# Substitutions in an antibody Fv against a DUF982 protein

The target was a DUF982 domain-containing protein from Phyllobacteriaceae, possibly one domain of a longer chain.

Target sequence: MTAKAFSRPIFVKDEDQTIREIACITDALEFLTKWPENRRGPIHNTAVRACQAAREGRLTVDGARNAFAGFARSVRIREAGPVSVEPWMITPKRGRMPI

Starting Fv: VH: QVQLPESGPRLVKPSETLSLTCSVSGESISSSNTIWTWIRQHPGKGLEWIGNIYTSGSTNYSPSLKTRLTISIDTSKNQFYLRLNSATAADTAVYYCARSHYFDDDDPINIGGMDVWGQGTTVTVSS VL: DIVMTQSPLSLPVTPGEPASISCRSSQSLLNGNGLDQLDWYLQKPGQSPQLLIYLAKLRDSGVPDRFSGSGSGTYFTLKISRVEAEDVGVYYCMQSIQTPLTFGQGTKVEIK

In silico complex, binder last:
Amino acid sequence: MTAKAFSRPIFVKDEDQTIREIACITDALEFLTKWPENRRGPIHNTAVRACQAAREGRLTVDGARNAFAGFARSVRIREAGPVSVEPWMITPKRGRMPI
Amino acid sequence: QVQLPESGPRLVKPSETLSLTCSVSGESISSSNTIWTWIRQHPGKGLEWIGNIYTSGSTNYSPSLKTRLTISIDTSKNQFYLRLNSATAADTAVYYCARSHYFDDDDPINIGGMDVWGQGTTVTVSS
Amino acid sequence: DIVMTQSPLSLPVTPGEPASISCRSSQSLLNGNGLDQLDWYLQKPGQSPQLLIYLAKLRDSGVPDRFSGSGSGTYFTLKISRVEAEDVGVYYCMQSIQTPLTFGQGTKVEIK
């Protein structure tokens, strides 16, 4: 099955402060591949591995989406979408730490 | 490149405090999204999680050790520490420090694996 | 506490042959983000543990592709497609979904 689209897109700030939409595995891998090599850490590498695994059917597409979102947050480029129709619908997940 | 040497006394007397240091090299201990962990291994046995500390100073402790356990961090020395009060022979083990990363998207945190370990230091609690 | 049960506890192997280790958890390791909080570690004789697989399925840097992880929820498998002599040691699974973090008992892999 070739459905590689995220359940919801992720919006990130590009190099020129431009908001970019990451809507699928391909978009995520293209973005991650362009990320500067000297700024690649374990979280960047995990996002790449998760997206590759999902492309190969070994991980869910939304699992890979979450790994990419975690990368974007860790490097502080994650943005809210241009207009969200769901901000009032945000249901915070439990803040469970693996403790 | 990142290394986590453990150090501290090899012999601790019963009732005294077991104190260990993990020195972080090749990386700042203040790196974002990082978890610093203590693990031990009793002679001939498997691995036991002791606890961890985030750069923020927030800690999680094994319930079986919690009343005797303190984990702390000193960012100026790039070190984190294990203190285990009232040591007994049951605390004899090899002690490891380890690093892992976490990531989140406004929601539950995800924990990566412990991808860097120290070489281990043996502590014997005996008269 | 989540109990992690490995099978087998001892695994004699012949180089060149496949090997498989299972890990069962007493509770689901699947988190709210759709990721299983399950790691695999190898402790070679006289060494510190080293990470092989994390999030059940992702191989750490430098880990050969003959190692693969699979499973979800409460049952997980580590496979070695062709065992090599350097693969001997004790293999541990570990869960990180809740405290205390807990390891399996270990599976000792050794050459026949």
């Amino acid at each position: 099955m070739t459905a590689k689209a995220f359940s919801r897109p992720i919006f990130v700030k590009d190099e020129d402060q431009t908001i970019r939409e990451i809507a699928c595995i391909t978009d995520a891998l293209e973005f991650l591949t362009k990320w500067p090599e000297n700024r690649r850490g374990p979280i960047h590498n995990t996002a790449v591995r998760a997206c590759q695994a999902a492309r190969e059917g070994r991980l869910t597409v939304d699992g890979a989406r979450n790994a990419f979102a975690g990368f974007a947050r860790s490097v502080r480029i994650r943005e809210a979408g241009p207009v969200s129709v769901e901000p009032w619908m945000i249901t915070p997940k439990r803040g469970r730490m693996p403790i | 490149q990142v290394q986590l040497p453990e150090s501290g006394p090899r012999l601790v007397k019963p009732s005294e405090t077991l104190s260990l240091t993990c020195s972080v090299s090749g990386e700042s201990i203040s790196s974002s999204n990082t978890i610093w962990t203590w693990i031990r291994q009793h002679p001939g046995k498997g691995l036991e999680w002791i606890g961890n500390i985030y750069t923020s100073g927030s800690t999680n402790y094994s319930p079986s050790l919690k009343t005797r356990l303190t984990i702390s961090i000193d960012t100026s020395k790039n070190q984190f520490y294990l203190r285990l009060n009232s040591a007994t022979a049951a605390d004899t083990a090899v002690y490891y420090c380890a690093r892992s990363h976490y990531f989140d998207d406004d929601d539950p945190i995800n924990i990566g694996g412990m991808d860097v370990w120290g070489q281990g230091t043996t502590v014997t609690v005996s008269s | 506490d989540i109990v992690m049960t490995q099978s087998p506890l001892s695994l004699p192997v012949t180089p060149g042959e496949p090997a498989s280790i299972s890990c069962r958890s007493s509770q689901s390791l699947l988190n709210g983000n759709g990721l299983d909080q399950l790691d695999w570690y190898l402790q070679k004789p006289g060494q510190s543990p080293q990470l092989l697989i994390y999030l059940a399925k992702l191989r750490d840097s430098g880990v050969p592709d003959r190692f693969s992880g699979s499973g979800s929820g409460t049952y997980f498998t580590l496979k070695i497609s062709r065992v090599e002599a350097e693969d001997v040691g004790v293999y541990y699974c570990m869960q990180s979904i809740q405290t205390p973090l807990t390891f399996g008992q270990g599976t000792k892999v050794e050459i026949k």

All structures and binding effects here are model predictions, not experimental findings. Binder residues carry H: or L: for the heavy or light chain and are numbered sequentially along each. Target residues have no prefix.

The site was a largely helical surface, with small or nonpolar residues such as I43, T46, A50, A67 and G70 flanked by arginines. In the starting design, CDR-H3 lay against P42, I43 and A67, and its aspartates paired with R73 and R78. CDR-L1 met L59 and N66, while CDR-L2 gathered around R49. Each variant was compared with the reference, the best design up to that point.

## 1. H:D105T

The H:D105T variant was predicted to bind far worse than the reference. The CDR-H3 aspartate had packed on A69 and formed a salt bridge with R78. Threonine cannot supply that charge, which may have mattered in this version of the loop, and the variant had no reliable placement on the target.

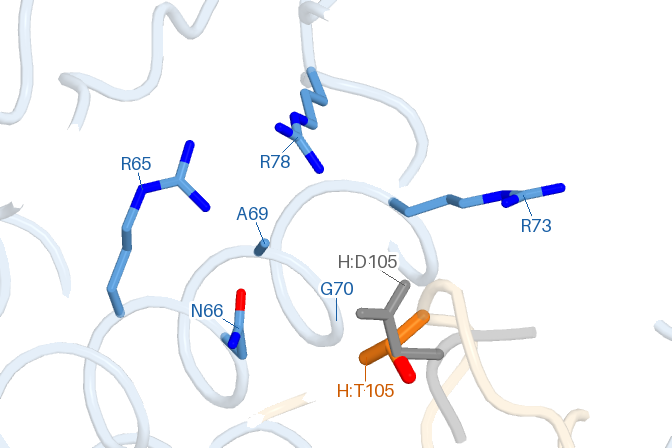
H:D105T near A69, R73 and R78, with the old side chain gray, the new one orange and target residues blue. Each close-up shows one of several predicted models, with close polar atoms joined by dashes; only those that persist from model to model count as bonds in the text.

## 2. H:Y102V, H:P108D and L:S61Y

After H:Y102V, H:P108D and L:S61Y together, the model showed a large loss in affinity. In CDR-H3, H:Y102 had grazed I43 and H:P108 had rested on K93 and R94. In CDR-L2, L:S61 had hydrogen-bonded to R49. No dependable complex emerged, and the loss cannot be assigned to any one substitution.

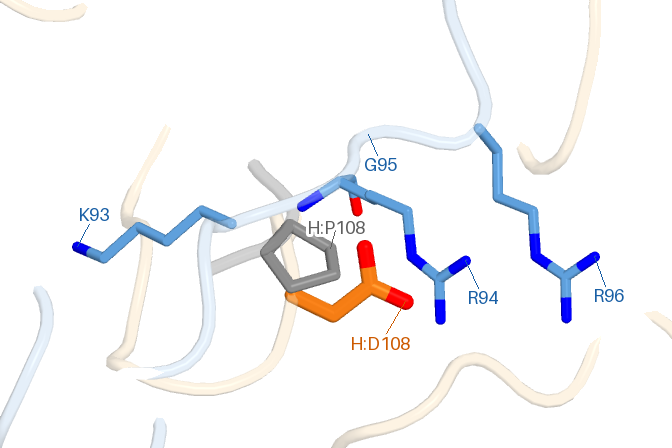
H:P108D beside K93, R94, G95 and R96.

## 3. H:N60D

For predicted binding, H:N60D was inconsequential. Neither the amide nor the acid at this CDR-H2 position kept steady contact with the target, so the added charge had no evident partner. Elsewhere L:K57 gained packing on R58, but the reference stood.

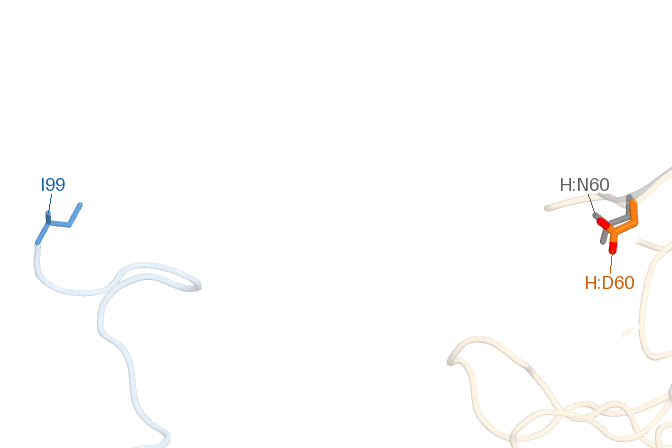
H:N60D with target residue I99.

## 4. L:G32F

The L:G32F variant was judged far worse in computed binding. This CDR-L1 glycine had only brushed K93 and R94. Phenylalanine adds a bulky ring and restricts the backbone, and either effect could explain why the binding mode became uncertain.

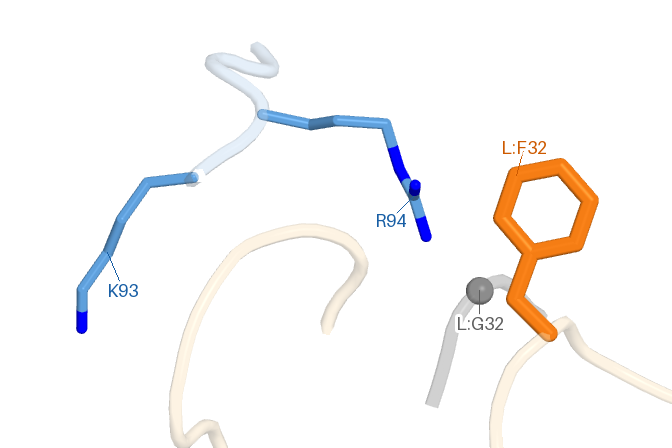
L:G32F near K93 and R94.

## 5. L:L58M

After L:L58M, predicted affinity fell sharply. The CDR-L2 leucine had packed against R49 and A50. Methionine is also hydrophobic, but it is unbranched and more flexible. The lack of a convincing complex suggests that shape mattered here as well as hydrophobicity.

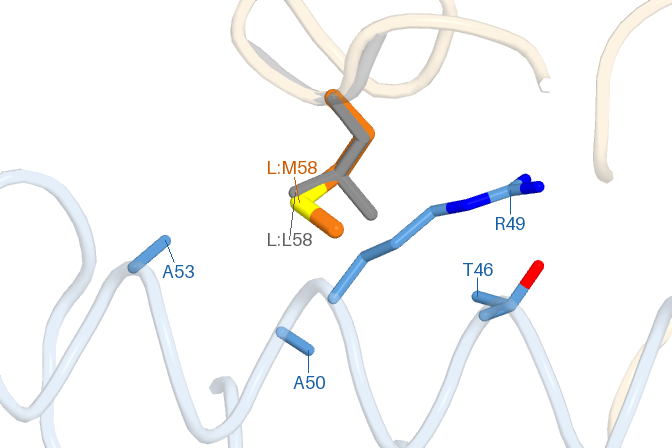
L:L58M laid onto the earlier design's pose, beside T46, R49, A50 and A53.

## 6. L:S61K

For modelled binding, L:S61K was very harmful. The serine hydroxyl had hydrogen-bonded to R49, whereas lysine would bring a long, positive side chain toward that arginine. The variant could not be placed reliably. Since the failed triple substitution also enlarged this residue, a small polar group probably suited it best.

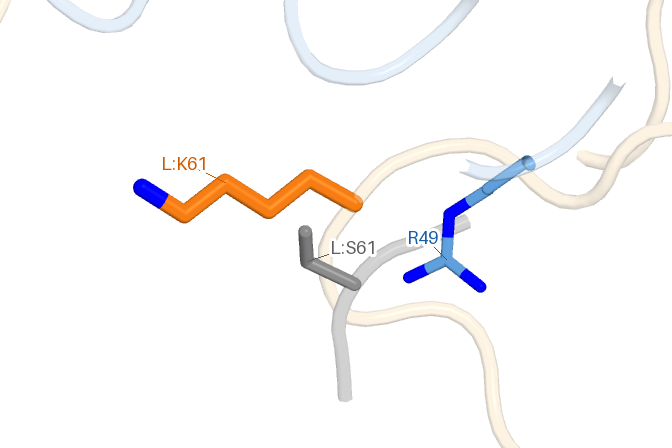
L:S61K next to R49.

## 7. L:Y54N

The L:Y54N variant was predicted to bind much more weakly. Although a framework residue, this tyrosine had hydrogen-bonded to T46 and R49 and also packed on T46. Asparagine can form hydrogen bonds but lacks the ring and the reach, which probably explains why no clear binding mode remained.

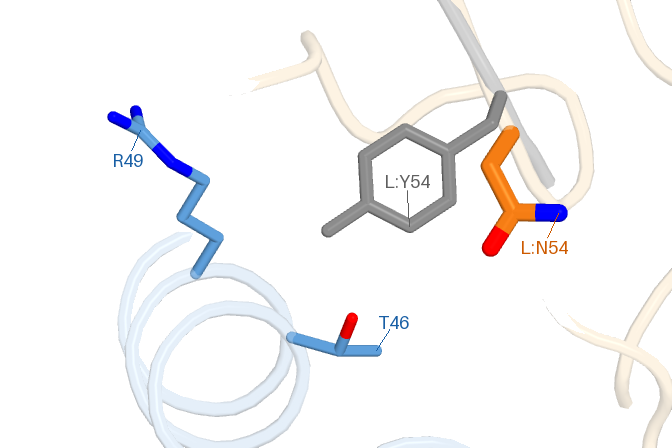
L:Y54N facing T46 and R49.

## 8. L:D60Y

After L:D60Y, the binder lost predicted affinity. The CDR-L2 aspartate had formed a salt bridge with R49, which the tyrosine only skimmed. The Fv also shifted, giving up the salt bridges from H:D104 to R73 and H:D105 to R78, along with the hydrogen bond from H:N110 to N66. A new backbone hydrogen bond between L:N33 and N66 apparently did not compensate, so the cost may have come from the wider rearrangement.

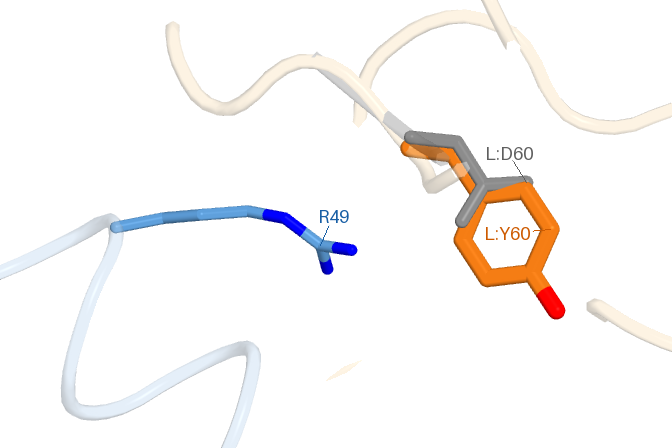
L:D60Y beside R49.

## 9. L:L101H

For predicted binding, L:L101H was beneficial, and this variant became the reference. Neither leucine nor histidine at this CDR-L3 position held a steady target contact, and H:N110 lost its hydrogen bond to N66. The contacts do not explain the gain.

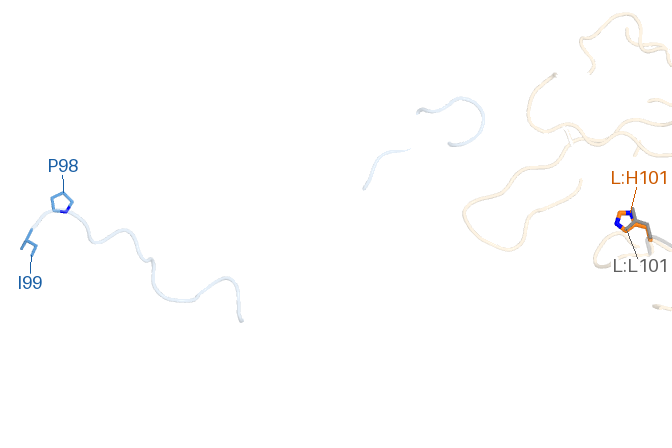
L:L101H with P98 and I99.

## 10. L:R59Y

The L:R59Y variant was judged equivalent in computed binding and was not kept. The CDR-L2 arginine had made only glancing contact with R49. The tyrosine variant formed a backbone hydrogen bond to R49, while L:D60 lost its salt bridge there. These changes may have offset each other, or that bridge may have contributed little.

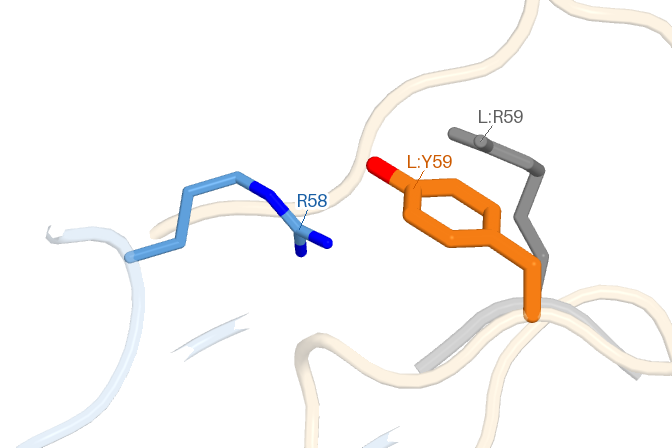
L:R59Y with target residue R58.

## 11. L:Y54A

After L:Y54A, the model showed a steep loss in affinity and no trustworthy pose. Alanine removed both the hydroxyl that bonded to T46 and R49 and the ring that packed on T46. Together with L:Y54N, this suggested that a shorter side chain, polar or not, could not replace the tyrosine.

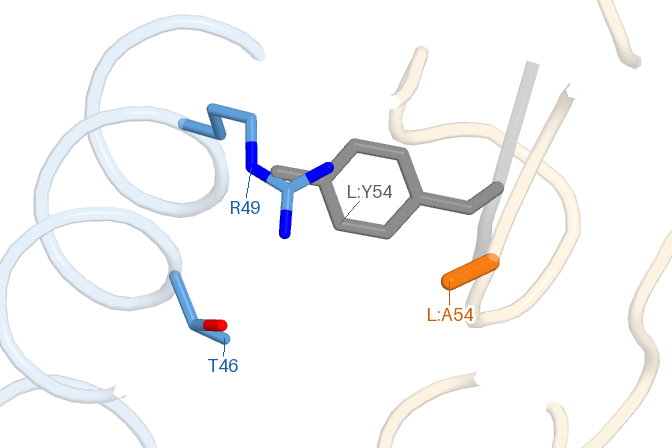
L:Y54A facing T46 and R49.

## 12. L:L58V

For modelled binding, L:L58V was severely harmful, leaving the pose unresolved. Valine is shorter than leucine and branches nearer the backbone, so it may not have reached R49 and A50. With methionine also failing, the position appeared to need leucine's particular fit.

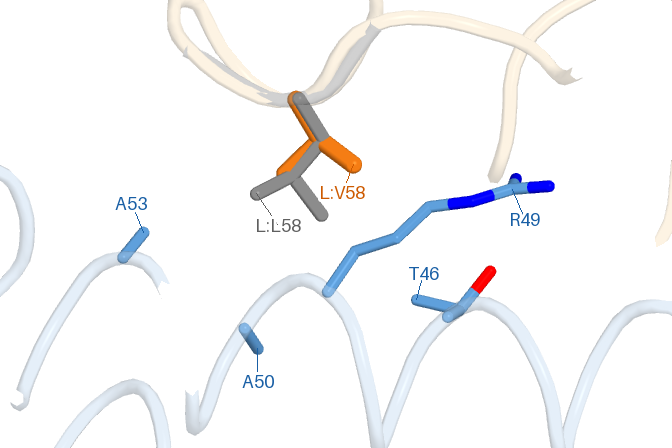
L:L58V laid onto the earlier design's pose, beside T46, R49, A50 and A53.

## 13. H:R99Y

The H:R99Y variant was predicted to bind far worse, with no settled position on the target. The arginine had only lightly touched P42, too little to explain the result. It sits at the base of CDR-H3, so it may instead have supported the loop's shape.

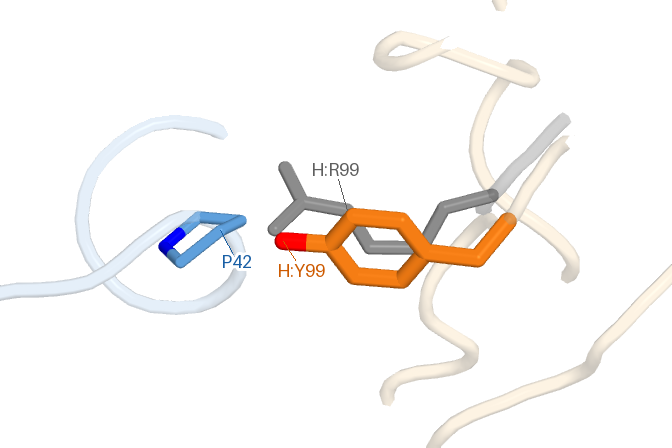
H:R99Y near P42.

## 14. H:P108G

After H:P108G, predicted affinity rose, and the variant became the reference. By this stage the proline had no steady target contact, and glycine merely brushed R96. Elsewhere, H:Y54 gained packing on P98 and H:D106 formed a salt bridge with R78. Removing the proline's backbone constraint may have let CDR-H3 settle more favorably.

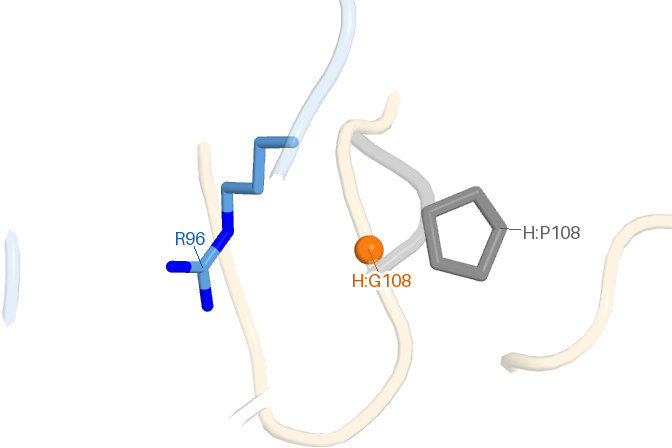
H:P108G near R96, with the old binder laid onto the new pose.

## 15. H:S56N

For computed binding, H:S56N made little difference and was not retained at this step. Serine and asparagine are both small and polar, and neither engaged the target steadily from this CDR-H2 position.

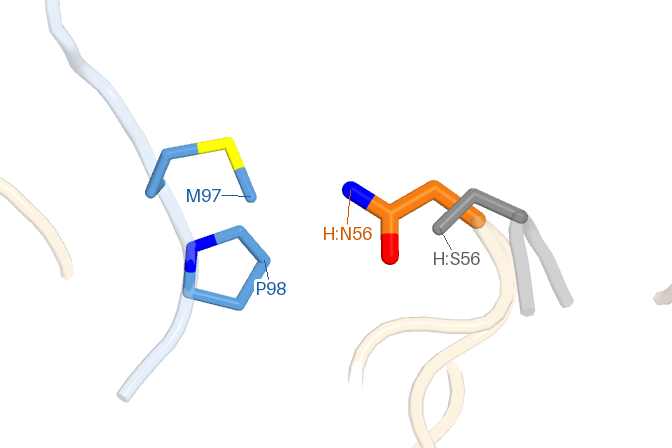
H:S56N with M97 and P98.

## 16. L:K57L

The L:K57L variant was judged about equal in predicted binding, so lysine stayed. This CDR-L2 residue had hydrogen-bonded to R58 through backbone groups, whereas leucine packed on L59. A nonpolar contact apparently made up for the polar ones.

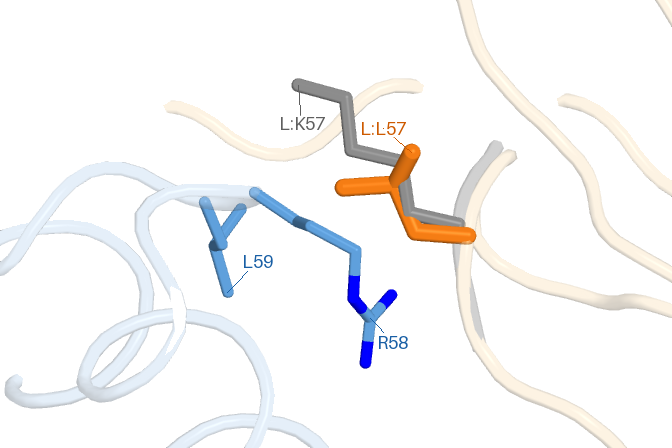
L:K57L beside R58 and L59.

## 17. H:S56N, H:D105T and H:G112L

After H:S56N, H:D105T and H:G112L together, the binder gained predicted affinity, and all three were carried forward. H:N56 again made no steady contact. H:D105 had by now been packing on N66 and making a backbone hydrogen bond to K93, whereas threonine packed on A69. In CDR-H3, H:G112 had lacked a steady contact, but leucine packed on I43 and T46.

H:F103 traded packing on T46 for N66, and salt bridges formed from H:D104 to R73 and from H:D107 to R8. The contacts from H:Y54 to P98 and from H:D106 to R78 were lost.

The new hydrophobic packing is a plausible source of the gain, but H:G112L was never tested alone. H:D105T had failed in the starting design and was tolerated here, perhaps because the aspartate no longer paired with R78.

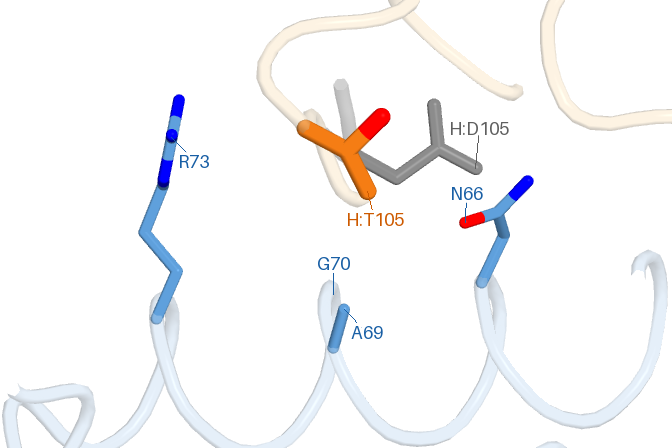
H:D105T beside N66, A69, G70 and R73.

## 18. L:T99S

For predicted binding, L:T99S was inconsequential, and the reference was unchanged. The substitution removed a methyl group from a CDR-L3 position where neither residue held a steady target contact. H:N60 gained packing on I99 without evident benefit.

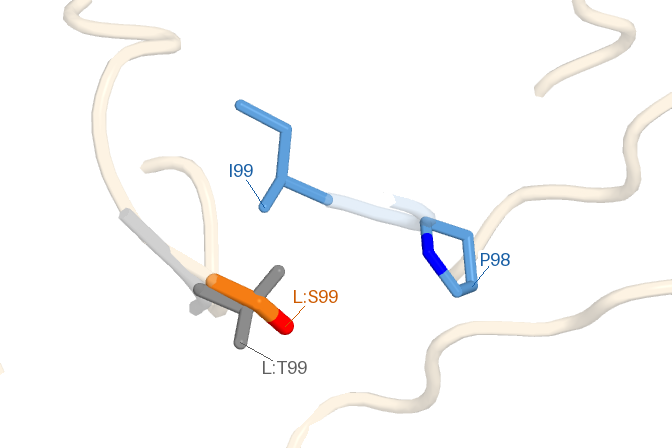
L:T99S with P98 and I99.

## What the predictions favor

The best design was variant 17, carrying H:S56N, H:D105T, H:P108G, H:G112L and L:L101H. It was predicted to bind far better than the start, with a confidently modelled interface.

Final Fv: VH: QVQLPESGPRLVKPSETLSLTCSVSGESISSSNTIWTWIRQHPGKGLEWIGNIYTNGSTNYSPSLKTRLTISIDTSKNQFYLRLNSATAADTAVYYCARSHYFDTDDGINILGMDVWGQGTTVTVSS VL: DIVMTQSPLSLPVTPGEPASISCRSSQSLLNGNGLDQLDWYLQKPGQSPQLLIYLAKLRDSGVPDRFSGSGSGTYFTLKISRVEAEDVGVYYCMQSIQTPHTFGQGTKVEIK

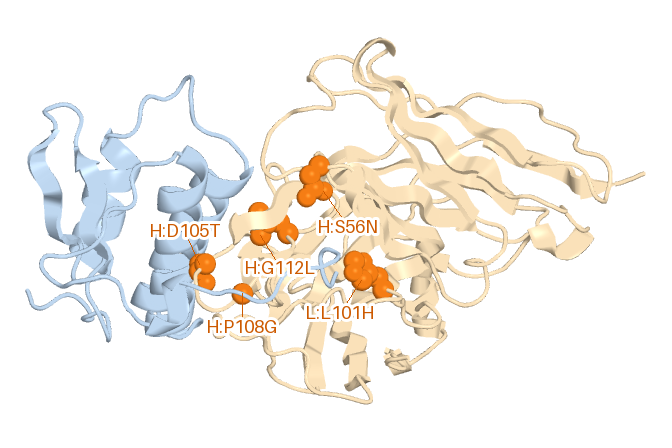
The whole final complex, with the target pale blue, the binder pale orange and side chains that differ from the start as orange spheres.

The predictions favored a close fit around T46, R49 and A50: tyrosine at L:Y54 for packing and hydrogen bonds, leucine at L:L58, and a small hydroxyl at L:S61. Nearby, L:L35 covered L59 and G63 and L:N33 met N66, while L:K57 and L:R59 tolerated other chemistry.

On the heavy chain, the favored design used H:N33 and H:H101 against I43, an aromatic H:F103 over I43, N66, A67 and G70, and a hydrophobic H:L112 on I43 and T46, with H:T105 on A69. Acidic residues met the flanking arginines, H:D104 and H:D106 at R73 and H:D107 at R8, although these pairings varied between designs. Glycine was preferred to proline at H:108, and histidine to leucine at L:101.

The predictions argued against shortening L:Y54, reshaping L:L58, placing lysine at L:S61 or tyrosine at L:D60, and introducing aromatic rings at L:G32 or H:R99, even though those last two residues hardly touched the target.